# Editing a nanobody against an Azospira anti-sigma factor antagonist

A lysine stands out from a helix of the anti-sigma factor antagonist from Azospira, offering a binder both a charged tip and a long hydrocarbon stem. We follow a nanobody that sits over it through edits chosen by a script. Every structure and every verdict on binding here comes from computation, not experiment.

Target sequence: MDNQAVNRQHNGECSLALEGRLDYSNTVNFHSRCNSLIAMPEASRVILDCGKLTYIDSSGIGALMVINDRVTREGKSLELHNCSSDVKKVLKLVNLHKVLKLV

Starting nanobody: QVQLQESGGGLVQAGGSLRLSCAVSGITVSEISMYWYRQAPGKQRELVAIILKSGQAFYADSAKGRFTISRDNTKNTVYLQMDNLKPEDTAVYYCNAEYGGRDYWGQGTQVTVSS

The two are predicted to dock like this:
Amino acid sequence: MDNQAVNRQHNGECSLALEGRLDYSNTVNFHSRCNSLIAMPEASRVILDCGKLTYIDSSGIGALMVINDRVTREGKSLELHNCSSDVKKVLKLVNLHKVLKLV
Amino acid sequence: QVQLQESGGGLVQAGGSLRLSCAVSGITVSEISMYWYRQAPGKQRELVAIILKSGQAFYADSAKGRFTISRDNTKNTVYLQMDNLKPEDTAVYYCNAEYGGRDYWGQGTQVTVSS
Repeated sequence: MDNQAVNRQHNGECSLALEGRLDYSNTVNFHSRCNSLIAMPEASRVILDCGKLTYIDSSGIGALMVINDRVTREGKSLELHNCSSDVKKVLKLVNLHKVLKLV
Repeated sequence: QVQLQESGGGLVQAGGSLRLSCAVSGITVSEISMYWYRQAPGKQRELVAIILKSGQAFYADSAKGRFTISRDNTKNTVYLQMDNLKPEDTAVYYCNAEYGGRDYWGQGTQVTVSS
């Protein structure tokens, strides 16, 4: 079982729960899951639930940047929910807070 | 009581190096994330470097390639090695920790880079 949980679709929302680590070991799976959500014609908001995300590295950050670009190119929105203080600080440090919606 | 104490600041010529230290008491540095911030005159305090409890480090673009955050668990101390310093790096530098829902700050150490 990868660290991404069940997708939900709710009035234009699609979500993916992130658990544990977002790093080089799972970025391919992360891209695949996100791309599937982005491709759904009824989805307008993609939500990453970071409530159980405990670690992110430069590979994980790069993956978020790629996914945000793809979401934006499709005319959709990406939101990160429930990020820990550490994850928020990392995202702010690399200026992703300017382009990502952190909730 | 959690306490943070910075040291190692000073006056240095552009191109020079300084190593800042943050001595930590009341918590174990390997069990938390530690941060370096700086505040130049007339500017907001800005985050410069992070070391996560895992040991992974992240840097602001202005610091990348010149600064290195590290820690010494036996001395319970976090460091910021600053190389190739520029006048733009002139600021008060603060170490910071978040523990038990609270932020802890040192008093800061002045770094002045002359041209």

Residues are numbered sequentially along each chain, not by an antibody scheme. The target's lysine is Lys89, in a helical stretch with Ser85, Asp86, Val90 and Leu93. The site also takes in its loop residues Tyr55, Ile56, Asp57 and Asn95, and its helical Ser58 and Ile61. Each step edits the best design so far, beginning with the starting nanobody.

## 1. Y35F

The predicted effect of Y35F on affinity is detrimental. The binder's Tyr35, in CDR1, hydrogen-bonds to the target's Asp86 and rests against Lys89. Phenylalanine keeps the ring but lacks the hydroxyl, and the variant cannot be placed reliably on the target. The hydrogen bond may matter in this background, and the edit is dropped.

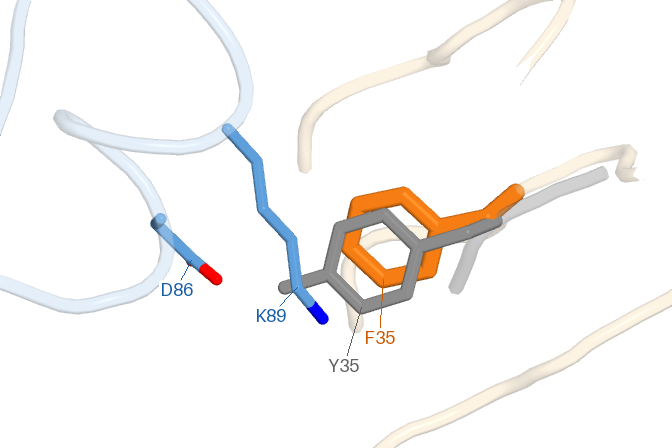
Y35F beside the target's Asp86 and Lys89, with the old side chain in gray, the new one in orange and target residues in blue. In every panel, a dashed line is a polar contact in that particular model; only those that persist from model to model count as bonds in the text.

## 2. S54V

The model suggests that S54V lowers affinity. The binder's Ser54, in CDR2, lies against the target's Tyr55. With valine there, no dependable binding position emerges, perhaps because a branched side chain crowds the ring or strains the CDR2 turn. Serine stays.

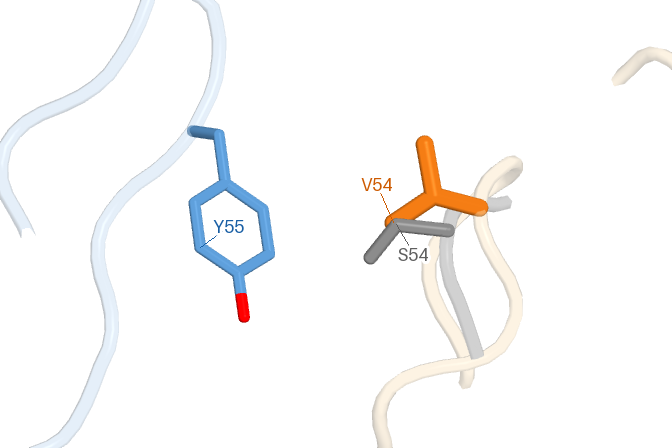
S54V near the target's Tyr55.

## 3. Y35R

With Y35R, the binder is expected to bind more weakly than the best design so far. Arginine could in principle pair with the target's Asp86, as the tyrosine hydroxyl does, but it also brings positive charge toward Lys89 and gives up the ring. The modelled complex is too uncertain to show which matters. Tyrosine is retained.

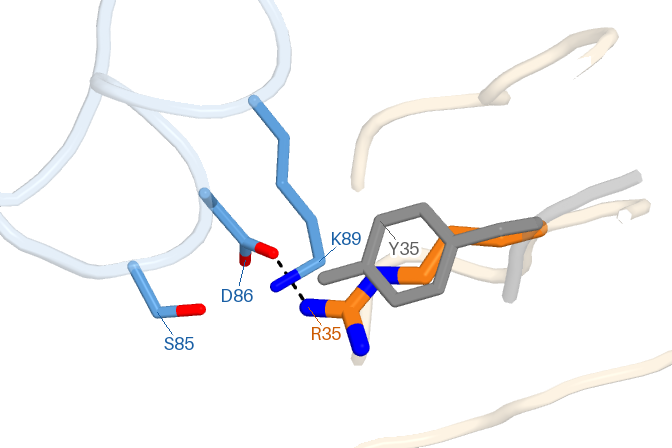
Y35R with the target's Ser85, Asp86 and Lys89.

## 4. S33L, I50T, L52I and F58M

Against the best design so far, S33L, I50T, L52I and F58M together are predicted to be far worse. The binder's Ser33, in CDR1, hydrogen-bonds to the target's Asp86, which a leucine side chain cannot do. The others form a hydrophobic face on CDR2: Ile50 meets the target's Lys89, Val90 and Leu93, Leu52 meets Asp86 and Val90, and Phe58 covers Asp57, Ile61 and Val90. The variant has no convincing fit, and the loss cannot be assigned to one edit. All are discarded.

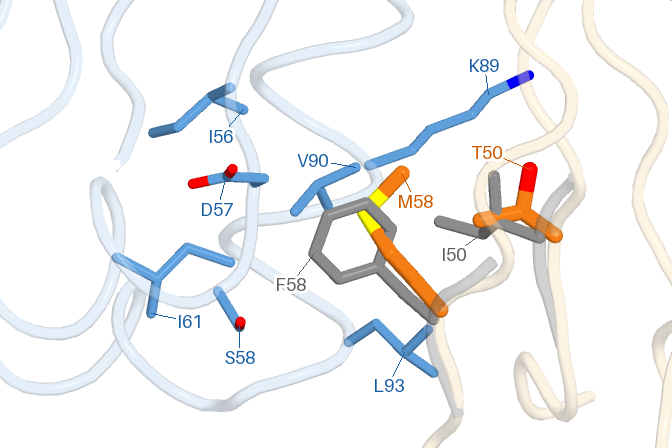
F58M and I50T, laid onto the earlier design's pose, with the target's Asp57, Ile61, Lys89, Val90 and Leu93.

## 5. E31T, Y35F, A57P and G100R

The computed effect of E31T, Y35F, A57P and G100R on binding is positive, and all four are carried forward. The binder's Phe35 still leans on the target's Lys89 but has no hydrogen bond to Asp86, and framework Leu47 loses touch with Lys89. Positions 31 (CDR1), 57 (CDR2) and 100 (CDR3) make no lasting contact before or after.

These contacts do not explain the gain. Proline might stiffen CDR2, or the added net positive charge might suit the target's aspartates. Since Y35F alone was unfavorable, its effect needs to be judged together with its companions.

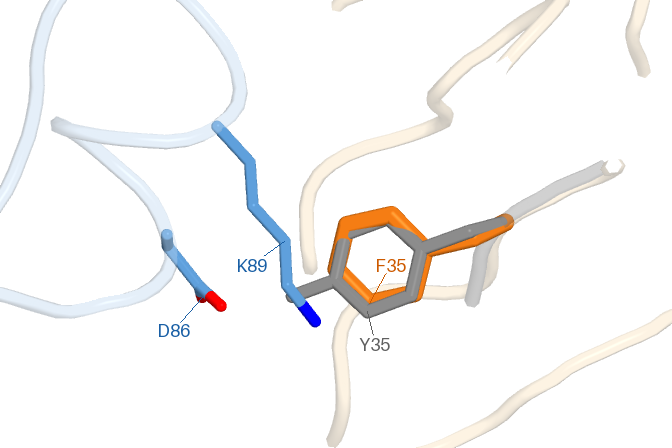
Y35F beside the target's Asp86 and Lys89.

## 6. E98N

E98N is predicted to be strongly detrimental to affinity. The binder's Glu98, in CDR3, hydrogen-bonds to the target's Ser85. It formed a salt bridge with Lys89 in the starting model and now sits near the like-charged Asp86. Neutral asparagine would remove that repulsion, yet the variant finds no settled position. The reach or charge of glutamate seems to be worth the cost, so it stays.

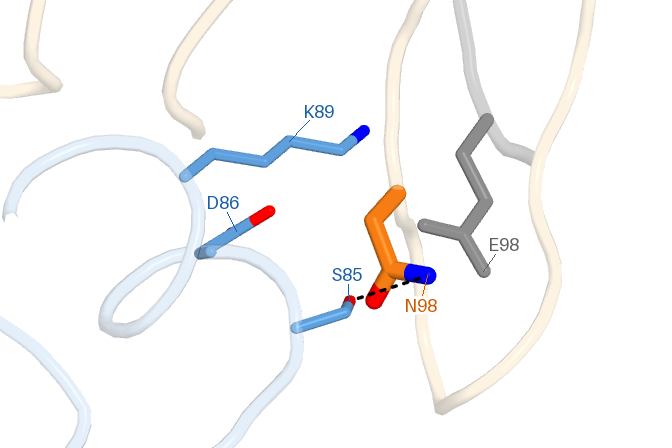
E98N among the target's Ser85, Asp86 and Lys89.

## 7. Y59N

The model suggests that Y59N leaves affinity lower than before. The binder's Tyr59, in CDR2, only grazes the target's Leu93 and Val94, as does asparagine. Elsewhere, the binder's Leu47 regains Lys89 and its Ala60 reaches Leu93. The contacts give no reason for the decline, and the edit is not kept.

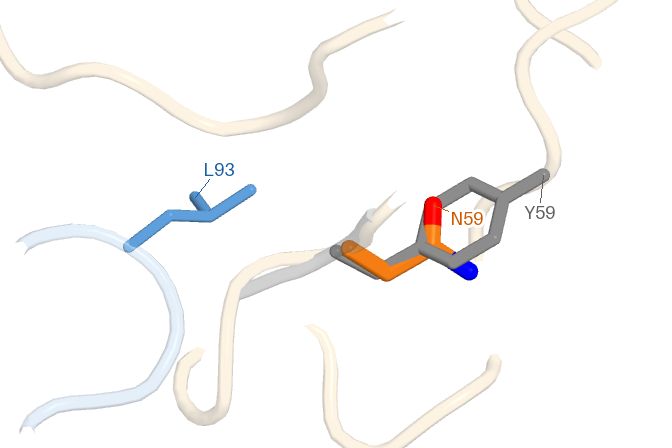
Y59N near the target's Leu93.

## 8. Q56L

With Q56L, the binder is expected to bind far more weakly than the best design so far. Its Gln56, in CDR2, lies against the target's Asp57, having also hydrogen-bonded to Tyr55 in the starting model. Leucine leaves the placement unresolved. Its forked, nonpolar end may fit poorly against this loop, and glutamine stays.

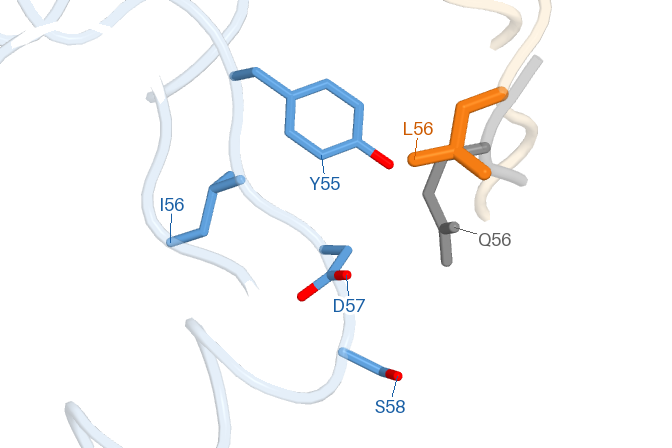
Q56L beside the target's Tyr55, Ile56, Asp57 and Ser58.

## 9. Y59L

Against the best design so far, Y59L is predicted to be about equivalent. Leucine brushes the target's Leu93 but no longer Val94, while the binder's Leu47 picks up Lys89 and Ala60 picks up Leu93. Those same gains accompanied asparagine, so they alone do not decide the outcome. Position 59 may simply prefer a sizeable, largely nonpolar side chain. Tyrosine is retained.

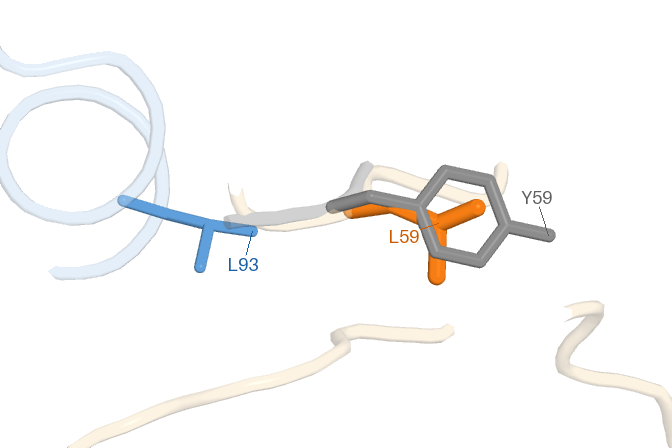
Y59L near the target's Leu93.

## 10. F35L, I50F, S54A and Q56I

The computed effect of F35L, I50F, S54A and Q56I on binding is strongly negative. The set removes the ring lying on the target's Lys89 and puts a bulky ring where Ile50 meets Lys89, Val90 and Leu93. It also strips polar groups from the binder residues facing Tyr55 and Asp57. No trustworthy complex results, so crowding at position 50 is only one possible cause. None is kept.

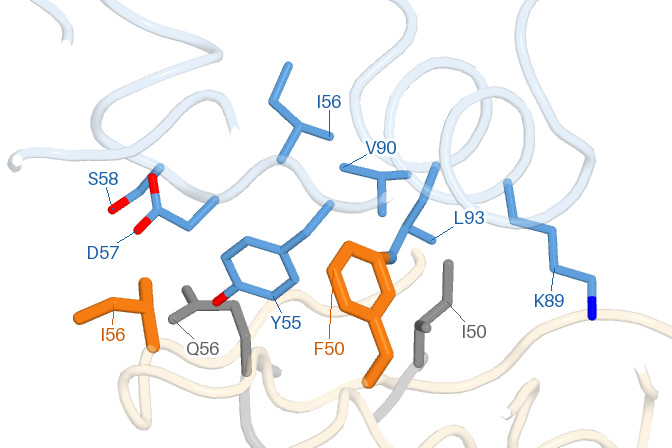
I50F and Q56I with the target's Tyr55, Asp57, Lys89, Val90 and Leu93.

## 11. L52F, Q56Y, Y59P and D103T

Together, L52F, Q56Y, Y59P and D103T are predicted to be very detrimental to affinity. In the best design so far, Gln56 rests on the target's Asp57, while the other contacts are faint: Leu52 with Ile56, Asp86 and Val90, Tyr59 with Leu93 and Val94, and CDR3's Asp103 with Lys89. The variant cannot be positioned with any assurance. New rings may overfill the interface, or proline may distort the binder's strand. The set is dropped.

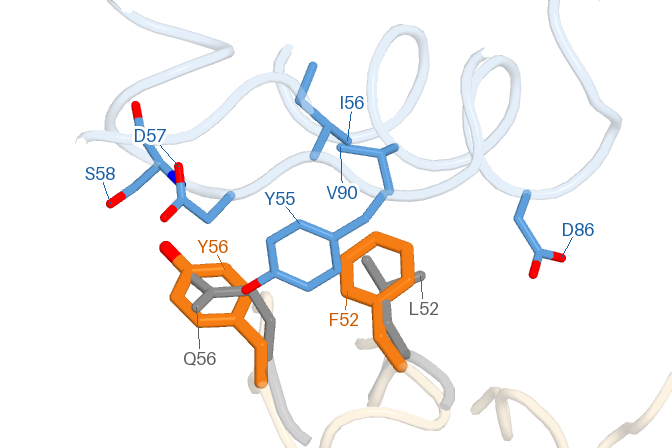
Q56Y and L52F, laid onto the earlier design's pose, with the target's Tyr55, Ile56, Asp57, Asp86 and Val90.

## 12. Q56V

The model suggests that Q56V raises affinity, and the edit is carried forward. Where glutamine lay against the target's Asp57, valine nestles against both Asp57 and Tyr55. Because this is a single edit, the credit is its own. The contrast with leucine suggests that shape matters more than hydrophobicity alone: valine is shorter and branches next to the backbone.

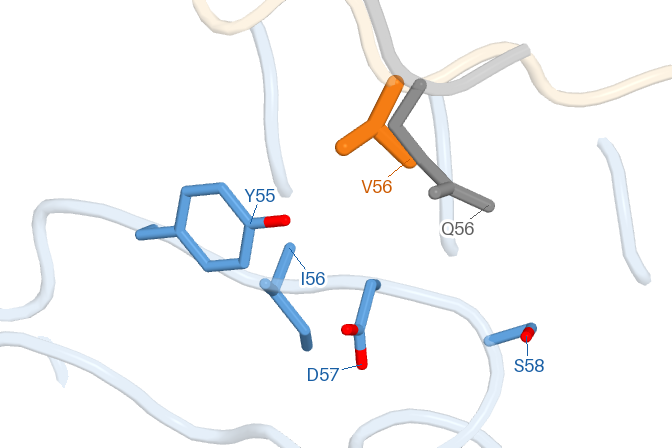
Q56V beside the target's Tyr55, Ile56, Asp57 and Ser58.

## 13. T28S, F35Y, V56M and R100G

With T28S, F35Y, V56M and R100G, the binder is expected to bind far more weakly than the best design so far. Tyr35 recovers the hydrogen bond to the target's Asp86 and stays on Lys89. Met56 touches Tyr55 but not Asp57, and the binder's Leu52 and Phe58 lose Val90 and Ile61, respectively. Positions 28 (CDR1) and 100 make no steady contact either way. Looser CDR2 packing may outweigh the restored bond, and the set is discarded.

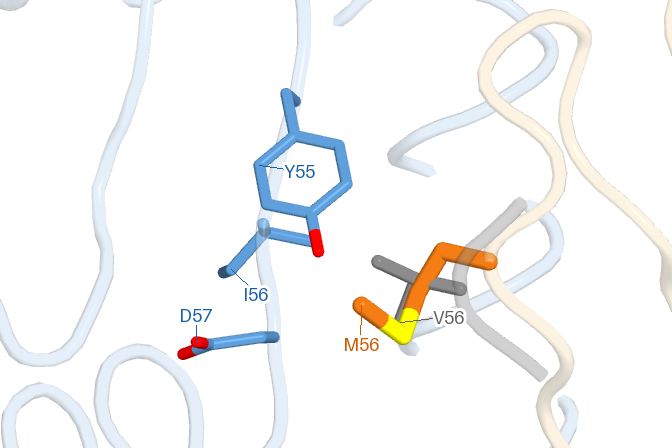
V56M with the target's Tyr55, Ile56 and Asp57.

## 14. M34V, F35Y, V56N and Y99W

Against the best design so far, M34V, F35Y, V56N and Y99W are predicted to be worse. The binder's Asn56 gives up the target's Asp57, but lies on Tyr55 and hydrogen-bonds to it and to the Ile56 backbone. Tyr35 again bonds to Asp86 and rests on Lys89, and Glu98 is no longer close to Asp86. Positions 34 (CDR1) and 99 (CDR3) have no regular target partner.

These mostly attractive-looking changes do not explain the result, though polar groups do pay a price for leaving water. Nothing is carried forward.

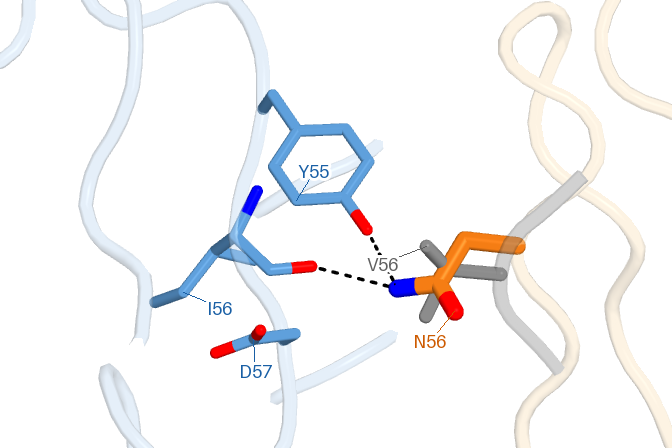
V56N with the target's Tyr55, Ile56 and Asp57.

## 15. M34V, F35Y, V56M and R100G

The computed effect of M34V, F35Y, V56M and R100G on binding is strongly negative. The binder's Met56 now reaches both the target's Tyr55 and Asp57, Tyr35 bonds to Asp86 while touching Lys89, and Glu98 is clear of Asp86. Positions 34 and 100 still lack steady contacts, and Phe58 again loses Ile61. Steps 13 and 15 share F35Y, V56M and R100G, which casts suspicion on that group without singling out a member. The set is dropped.

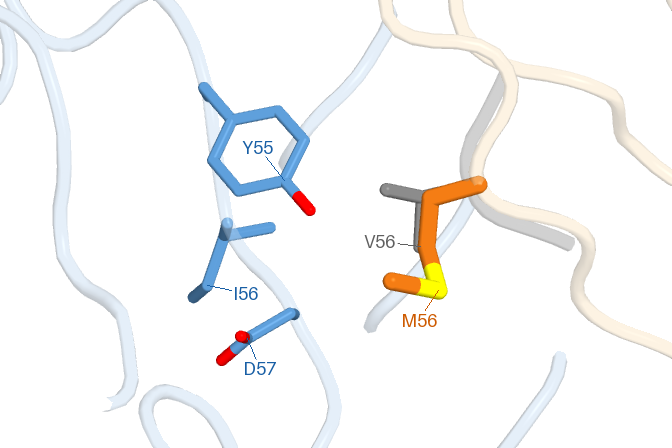
V56M beside the target's Tyr55, Ile56 and Asp57.

## 16. S33N, F35L, S54T and V56T

The predicted effect of S33N, F35L, S54T and V56T on affinity is strongly detrimental. The edits enlarge the binder's hydrogen-bond partner for the target's Asp86, remove the ring on Lys89, add a branch beside Tyr55, and swap a valine methyl for a hydroxyl near Tyr55 and Asp57. Each looks modest, but together they leave no credible binding arrangement. None is kept.

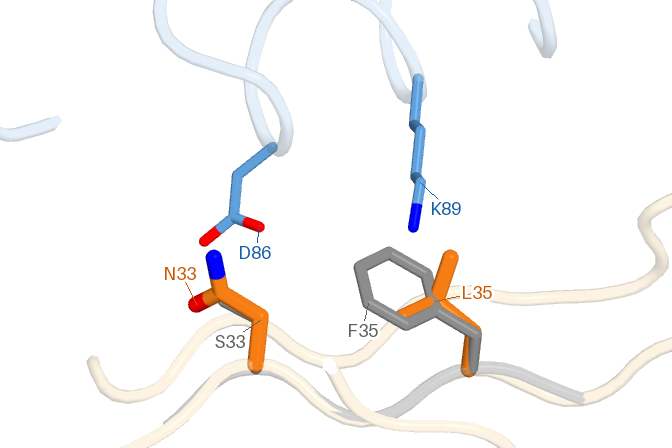
S33N and F35L, laid onto the earlier design's pose, with the target's Asp86 and Lys89.

## 17. S33R, I50L, S54G and Y59W

The model suggests that S33R, I50L, S54G and Y59W leave affinity much lower than before. Arginine complements the target's Asp86 in charge but may be too long for a spot that serine fills. Leucine reshapes the contact with Lys89, Val90 and Leu93, glycine removes the side chain on Tyr55, and tryptophan adds bulk where the binder skims Leu93. With the variant's position uncertain, the cause stays open, and the set is discarded.

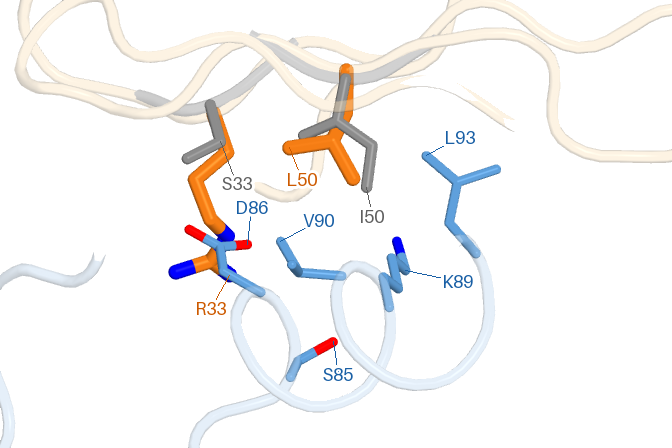
I50L and S33R, laid onto the earlier design's pose, with the target's Asp86, Lys89, Val90 and Leu93.

## 18. S33K, L52P, F58E and D103S

With S33K, L52P, F58E and D103S, the binder is expected to bind far more weakly than the best design so far. Lysine replaces the short partner of the target's Asp86, proline replaces the leucine on Asp86 and Val90, and serine replaces an aspartate that hardly reaches Lys89. Glutamate puts negative charge where the binder's Phe58 covered Asp57, Ile61 and Val90, plausibly a poor match. No reliable complex forms in the model, and the edits are dropped.

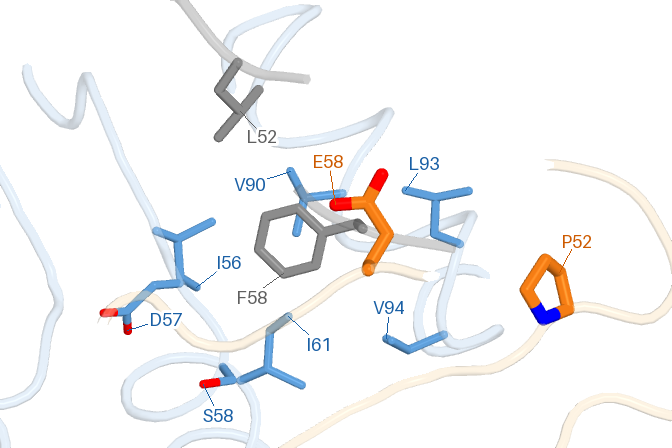
F58E and L52P with the target's Asp57, Ile61, Val90 and Leu93.

## The final design

The best design overall comes from step 12 and carries E31T, Y35F, Q56V, A57P and G100R. It is predicted to bind far better than the starting nanobody, with moderate confidence in the modelled interface.

Final sequence: QVQLQESGGGLVQAGGSLRLSCAVSGITVSTISMFWYRQAPGKQRELVAIILKSGVPFYADSAKGRFTISRDNTKNTVYLQMDNLKPEDTAVYYCNAEYRGRDYWGQGTQVTVSS

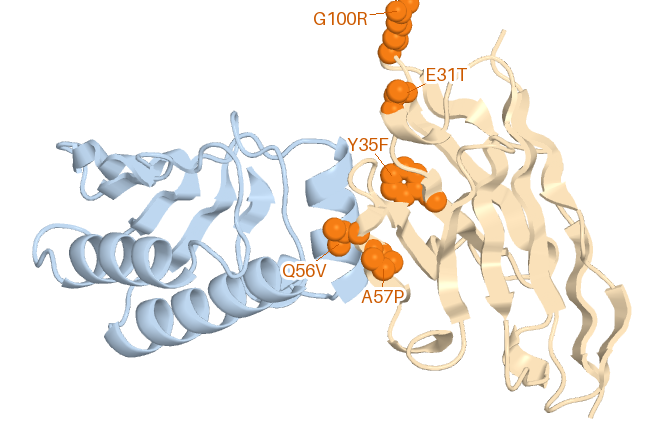
The whole final complex, with the target in pale blue, the binder in pale orange and side chains that differ from the start as orange spheres.

## What this target wants

The predictions favor a hydrophobic CDR2 face over the target's Ile61, Val90, Leu93 and the stem of Lys89. The binder's Ile50, Leu52 and Phe58 supply it, helped by framework Leu47. Against the target's Tyr55 and Asp57 loop, they favor a small serine at binder position 54 and a compact valine at 56.

At the polar edge, the predictions favor Glu98 for the target's Ser85 and keep Ser33 for Asp86. Position 35 does best with an aromatic ring on Lys89: tyrosine in the starting background, or phenylalanine alongside Thr31, Pro57 and Arg100, whose separate contributions are unknown. Evidence for positions 33, 50, 52 and 58 likewise comes only from grouped edits.

The single edits argue against arginine at 35, valine at 54, leucine at 56, and asparagine at 59 or 98. More broadly, the predictions discourage replacing several contact residues at once, or trading a snug fit for extra hydrogen bonds.